# Fitting a helical minibinder to an EF-hand protein

A phenylalanine sits on one helix of this target, a greasy ring with asparagine, arginine and lysine for neighbors. It marks one side of a largely helical site on an EF-hand domain-containing protein from Lophotrochozoa. Every structure and effect described here is a prediction, and none comes from a binding measurement.

The target, possibly one domain of a longer protein: MVARKIPKEVQAIFDRYVKNNVRRLAKDEAIAMLEKEFSLAPEQANAMFESFDGDHNGIMSLYEFQQFYQCVGNSAQEMVKKFEELDADGSGKLDVEEAKVGLQASGLGEKEIDFFINSTKGKDGQIDIAQFGNLLFRLKVYEEKSKKKKK

The starting minibinder, 64 residues long: SMLSYLRQFKKNLIALIVIVQQRIRNGRNSPRMRKYLSKLKKSAKQVQKEIEEAEKEEAAEANQ

The binder's first helix runs from that phenylalanine, target Phe137, across a hydrophobic surface that includes Met48, Val72 and Val80. Its second helix meets the target around Asp87 and Ile129. Each candidate carries mutations in the binder and is compared with the reference, the best design up to that point.

## Around target Val80 and Asp87

What happens with asparagine in place of both Leu16 and Tyr36? The candidate is a far poorer predicted binder, and its position on the target becomes uncertain. In the reference, Leu16 rests on target Ala76 and Met79, while Tyr36 lies against Phe83, Glu84, Gly92 and Ile129 and hydrogen-bonds to Asp87. Small polar amides probably suit these largely nonpolar surroundings badly, though either mutation could be responsible.

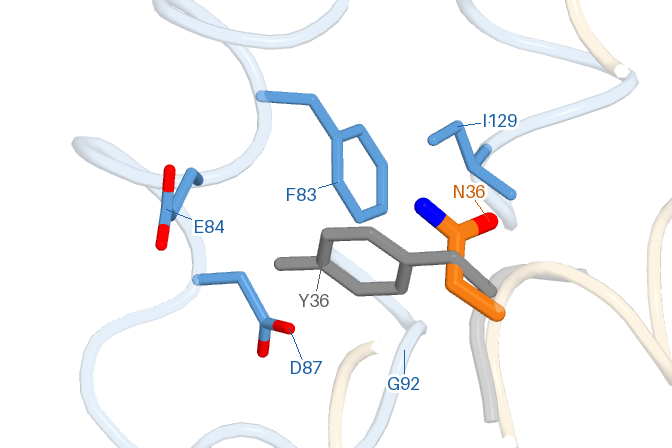
Asparagine in place of Tyr36, overlaid on the earlier pose near target Phe83, Asp87 and Ile129, with the old side chain gray, the new one orange and target residues blue. These views use one predicted model apiece and draw its polar contacts as dashes; only those that persist from model to model count as bonds in the text.

How about leucine in place of Tyr36, with serine in place of Lys39? This pair is predicted to be severely damaging, and no reliable arrangement emerges. Leucine is hydrophobic but cannot supply tyrosine's ring or its hydrogen bond to target Asp87. Lys39, also on the second helix, had touched target Gly92.

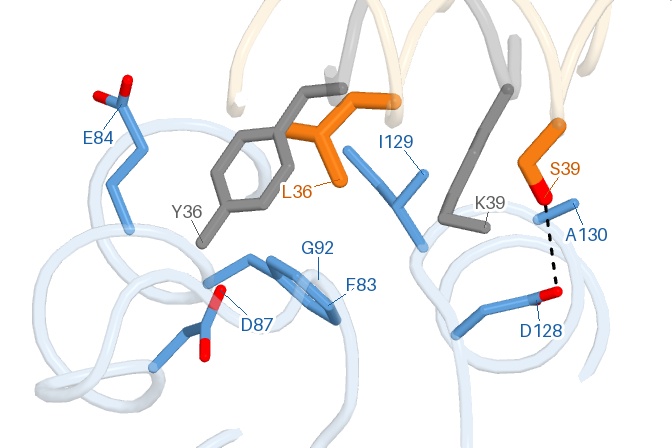
Leucine in place of Tyr36 and serine in place of Lys39, near target Asp87, Gly92 and Asp128.

Can the first helix take histidine in place of Arg23? The mutation is predicted to be tolerated, with no clear gain. Arginine lies on target Val80 and forms a salt bridge with Glu84, whereas histidine only grazes Val80. The binder shifts and gives up contacts with target Met48, Cys71 and Val80 elsewhere. That salt bridge appears dispensable, and the starting design remains the reference.

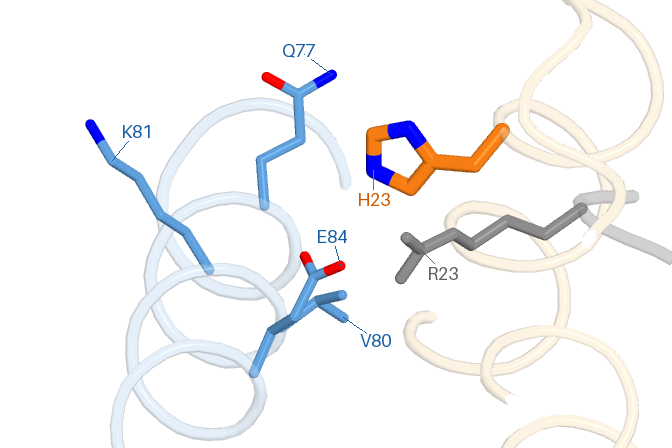
Histidine in place of Arg23, beside target Val80 and Glu84.

What about aspartate in place of Gln8 and tyrosine in place of Arg23? The result is a better predicted binder and becomes the reference. Asp8 touches target Phe137 as glutamine did, although binder Asn12 loses contact with that ring. Tyr23 keeps the Val80 contact without the salt bridge. An aromatic face may suit valine well, but the gain belongs to the pair.

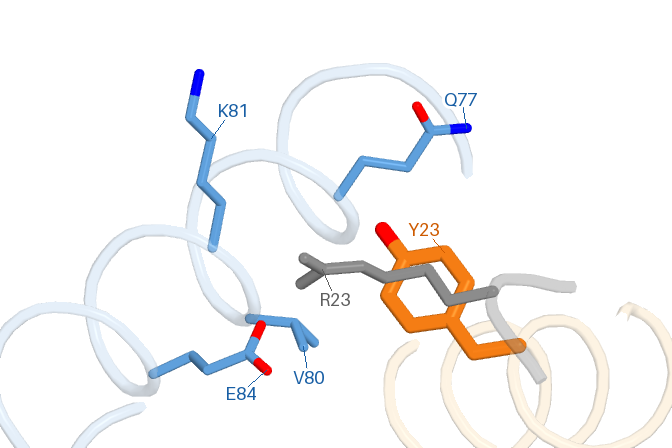
Tyrosine in place of Arg23, beside target Val80 and Glu84.

## Around target Phe137 and Asp128

How does the binder fare with lysine in place of Phe9 and phenylalanine in place of Tyr36? It is predicted to bind far more weakly, and the complex cannot be modelled with confidence. Phenylalanine keeps the ring at position 36 but lacks the hydroxyl that reaches target Asp87. Lysine puts a charge where a ring lay against target Asn134. Either could be costly.

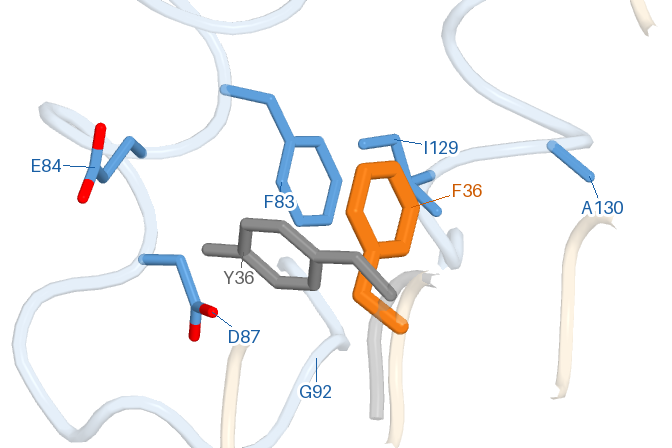
Phenylalanine in place of Tyr36, overlaid on the earlier pose near target Phe83, Asp87 and Ile129.

What comes of glutamate in place of Asn12 and serine in place of Lys39? Together they are predicted to be advantageous, and both are carried forward. Glu12 trades a hydrogen bond to the backbone of target Gly133 for contact with Phe137, near the positive Lys140. Binder Ser39 keeps a contact with target Asp128, loses the one with Gly92, and removes a positive charge from beside Lys93. Better charge matching is a plausible reason. Serine's acceptance here also points to Leu36 as the likelier problem in their earlier pairing.

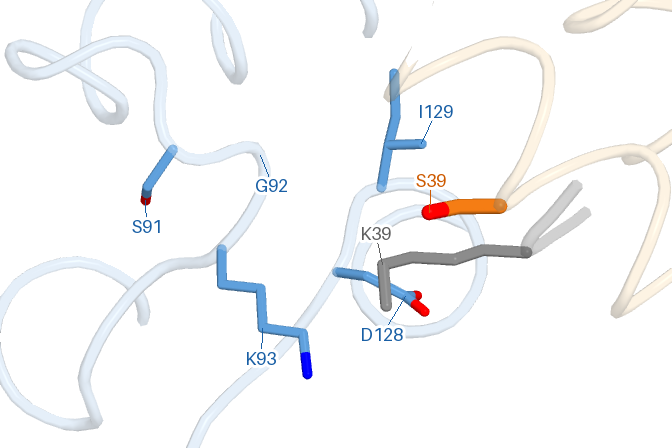
Serine in place of Lys39, near target Gly92, Lys93 and Asp128.

And leucine in place of Phe9, with glutamine in place of Arg28? The candidate is a much poorer predicted binder. Leu9 still touches target Asn134 and also reaches Phe137, but Gln28, in the loop between the binder's helices, loses arginine's salt bridge with target Glu84. New salt bridges elsewhere, to target Lys140 and Glu37, do not make up the difference.

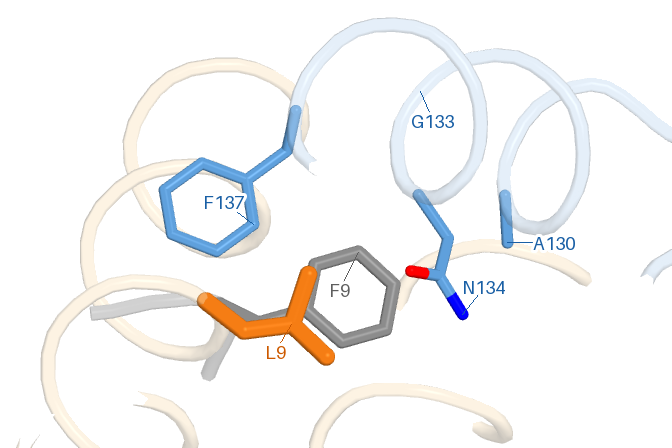
Leucine in place of Phe9, near target Asn134 and Phe137.

Does arginine in place of Lys42 matter? Predicted binding is essentially unchanged, so the reference stands. This second-helix lysine makes no consistent contact, and arginine only brushes target Asp128, suggesting a peripheral position.

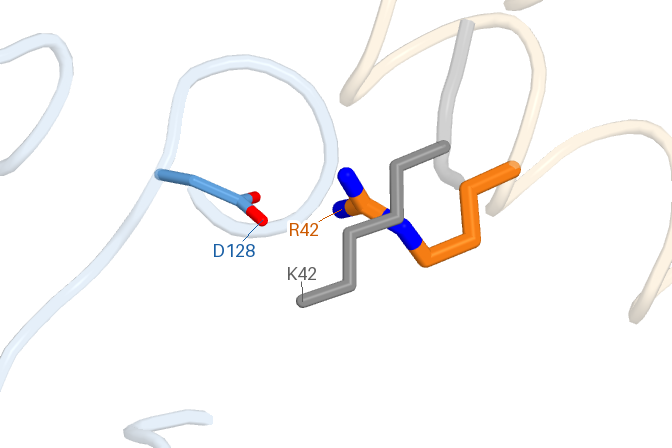
Arginine in place of Lys42, near target Asp128.

What does tryptophan in place of both Tyr5 and Arg28 do? It is predicted to be highly damaging, leaving the binder without a trustworthy placement. Tyr5 had hydrogen-bonded to target Asn134 and leaned on Phe137 and Arg138. The bulkier ring may fit poorly there, and tryptophan at 28 cannot form the salt bridge with target Glu84.

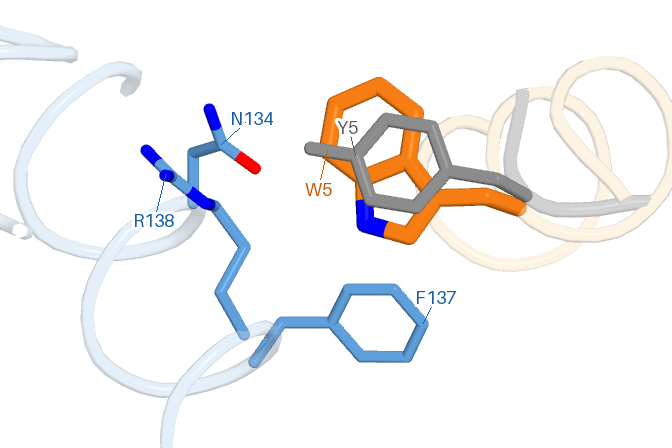
Tryptophan in place of Tyr5, overlaid on the earlier pose near target Asn134, Phe137 and Arg138.

What about asparagine in place of Tyr5, on its own? This candidate is predicted to bind more tightly and takes over as the reference. Asn5 gives up the hydrogen bond to target Asn134 and the Arg138 contact, keeping only Phe137, while binder Phe9 gains contact with target Gly133. A smaller side chain may let this end of the helix settle more comfortably.

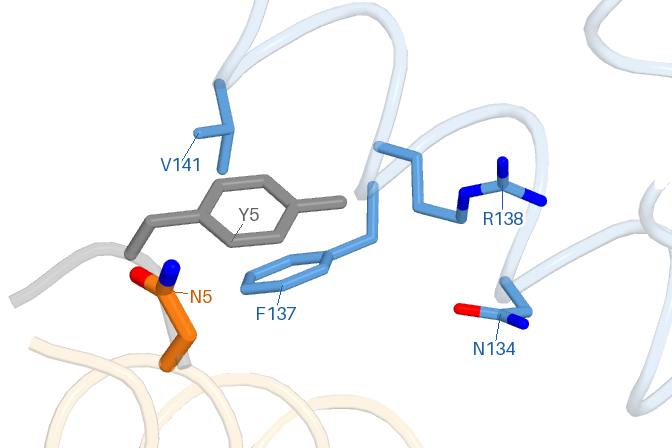
Asparagine in place of Tyr5, near target Asn134, Phe137 and Arg138.

How does leucine in place of Phe9 do alongside threonine in place of Asn26? The pair makes a poorer predicted binder. Leu9 retains target Asn134 and Phe137 but misses Gly133, while neither residue at 26 holds a steady contact. The flat ring probably fits better against the glycine, although threonine could also unsettle the end of the first helix.

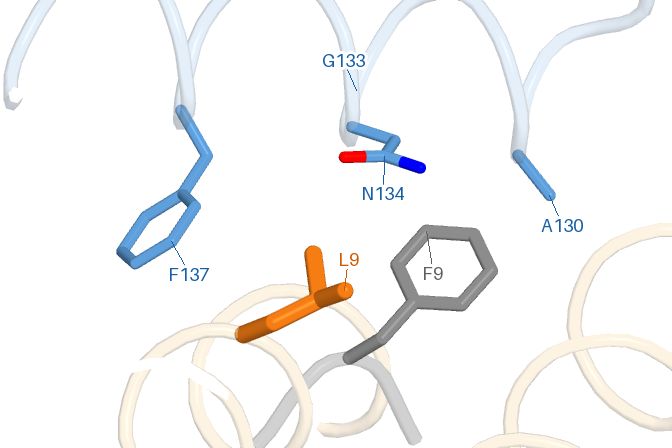
Leucine in place of Phe9, near target Gly133, Asn134 and Phe137.

## The hydrophobic middle and its borders

What follows from valine in place of Ile19 and arginine in place of Tyr36? The candidate is predicted to bind much more weakly, with no dependable model of the complex. Valine shortens a side chain that touched target Ala76 and Gln77. Arginine could in principle pair with target Asp87, but is probably a poor substitute for a ring against Phe83 and Ile129.

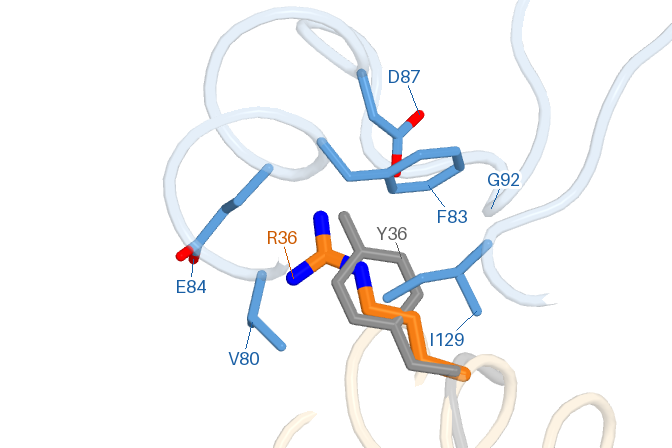
Arginine in place of Tyr36, overlaid on the earlier pose near target Phe83, Asp87 and Ile129.

What of leucine in place of Lys10 and alanine in place of Leu16? This is a better predicted binder, and it becomes the reference. Lys10 only skimmed target Gln44, whereas Leu10 rests on Ala47. Ala16 keeps just light contact with target Ala76, Met79 and Val80. Elsewhere, binder Arg7 reaches target Ser51, and Glu12 touches Cys71 and hydrogen-bonds to Ser75. Less bulk at 16 may help the helix reseat, though the two mutations cannot be separated.

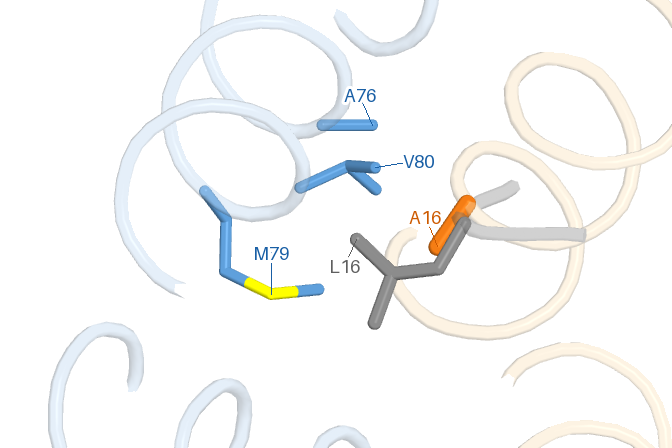
Alanine in place of Leu16, facing target Ala76, Met79 and Val80.

How do arginine in place of Glu12 and isoleucine in place of Ala15 fare? They are predicted to be very damaging. Glu12 has a salt bridge with target Lys140 as well as its Ser75 hydrogen bond; arginine loses both and sets like charges together. Ile15 reaches target Met48, Phe68 and Ala76, keeping Val72 but losing Cys71. Binder Arg7 and Phe9 shed contacts, so the extra bulk may displace the helix.

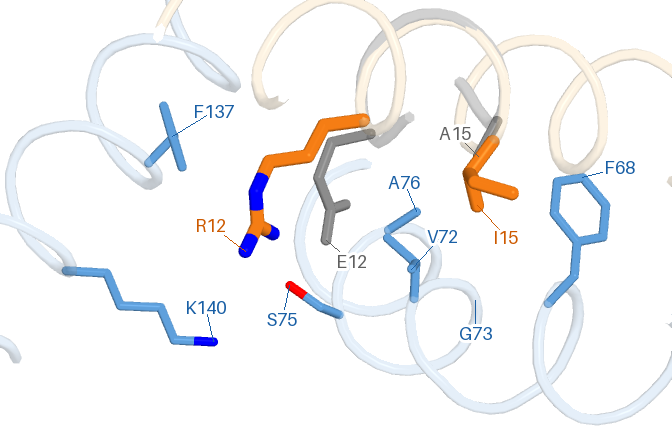
Arginine in place of Glu12 and isoleucine in place of Ala15, near target Phe68, Val72 and Lys140.

What is the effect of aspartate in place of Gln21? The binder is predicted to bind more weakly. Glutamine hydrogen-bonds to the backbone of target Ser39, while aspartate, shorter and lacking a donor group, finds no lasting partner. Binder Arg7 also loses target Ser51, and Leu10 and Ile14 lose Ala47, suggesting that Gln21 steadies this edge.

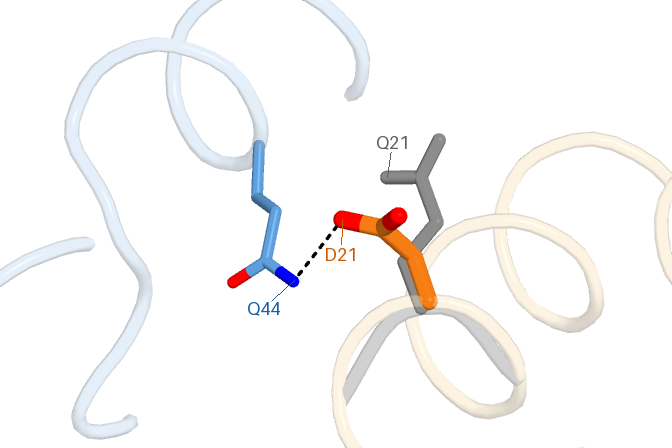
Aspartate in place of Gln21, near target Gln44, with the old binder overlaid on the new pose.

What about histidine in place of Glu12? It gives a poorer predicted binder. Histidine touches target Ser75 but loses the hydrogen bond, the Cys71 contact and the Lys140 salt bridge, and binder Phe9 slips off Gly133. As a lone mutation, it is direct support for glutamate here.

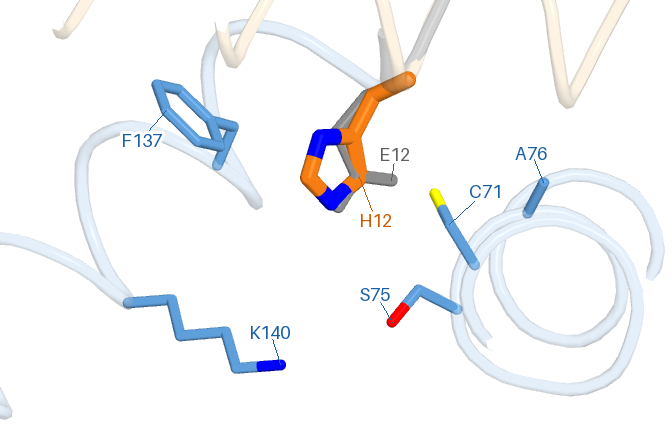
Histidine in place of Glu12, near target Cys71, Ser75 and Lys140.

And restoring tyrosine in place of Asn5 and asparagine in place of Glu12? The double reversal is predicted to be damaging. Tyr5 regains target Asn134 and Arg138, but Phe9 loses Gly133, and Asn12 makes only faint contact with Cys71 and Phe137. Both the returning bulk and the missing charge probably contribute.

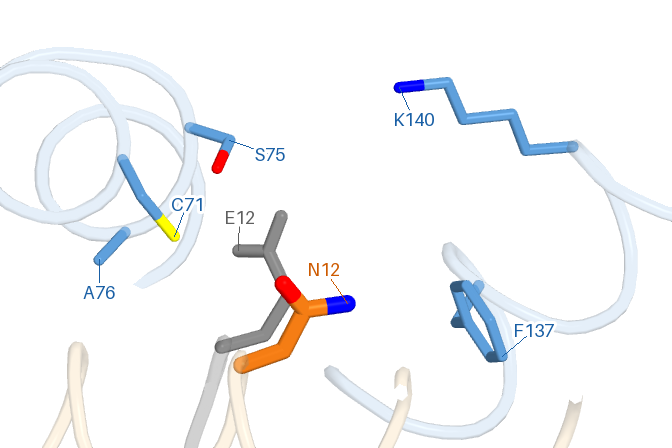
Asparagine in place of Glu12, near target Cys71, Ser75 and Lys140.

## The whole interface

The best design is the reference that introduced Leu10 and Ala16, and it also carries Asn5, Asp8, Glu12, Tyr23 and Ser39. It is predicted to bind far more tightly than the starting design, with a confidently modelled interface.

Its sequence: SMLSNLRDFLKELIAAIVIVQQYIRNGRNSPRMRKYLSSLKKSAKQVQKEIEEAEKEEAAEANQ

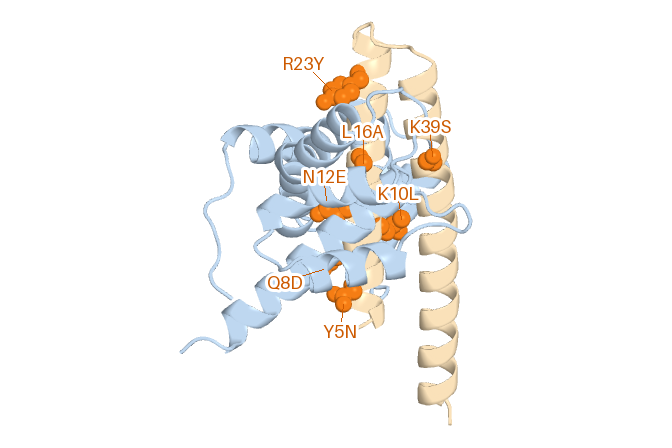
The whole final complex, with the target pale blue, the binder pale orange and side chains that differ from the start as orange spheres.

The predictions favor a nonpolar face on the binder's first helix, with Ile14, Ala15, Val18, Ile19 and Val20 covering the target from Met48 through Val72 to Val80. Leu10, Ala16 and Tyr23 suit this face, though each arrives with a second mutation. Near target Phe137, they favor a small residue such as asparagine at binder position 5 and a phenylalanine ring at 9.

The favored polar anchors are binder Glu12, reaching target Ser75 and Lys140, and Gln21, reaching the backbone of target Ser39. Both are backed by single mutations. Binder Tyr36, which offers a ring to target Phe83 and Ile129 and a hydroxyl to Asp87, also looks worth keeping, as does Arg28 opposite Glu84. Every candidate replacing either is a far poorer predicted binder, although always with another mutation present.

The predictions argue against a positive charge at binder position 12, aspartate at 21, large rings at 5 and, less certainly, extra bulk at 15. On this target, side chains that let the first helix sit well appear to matter more than those that simply touch the most surface.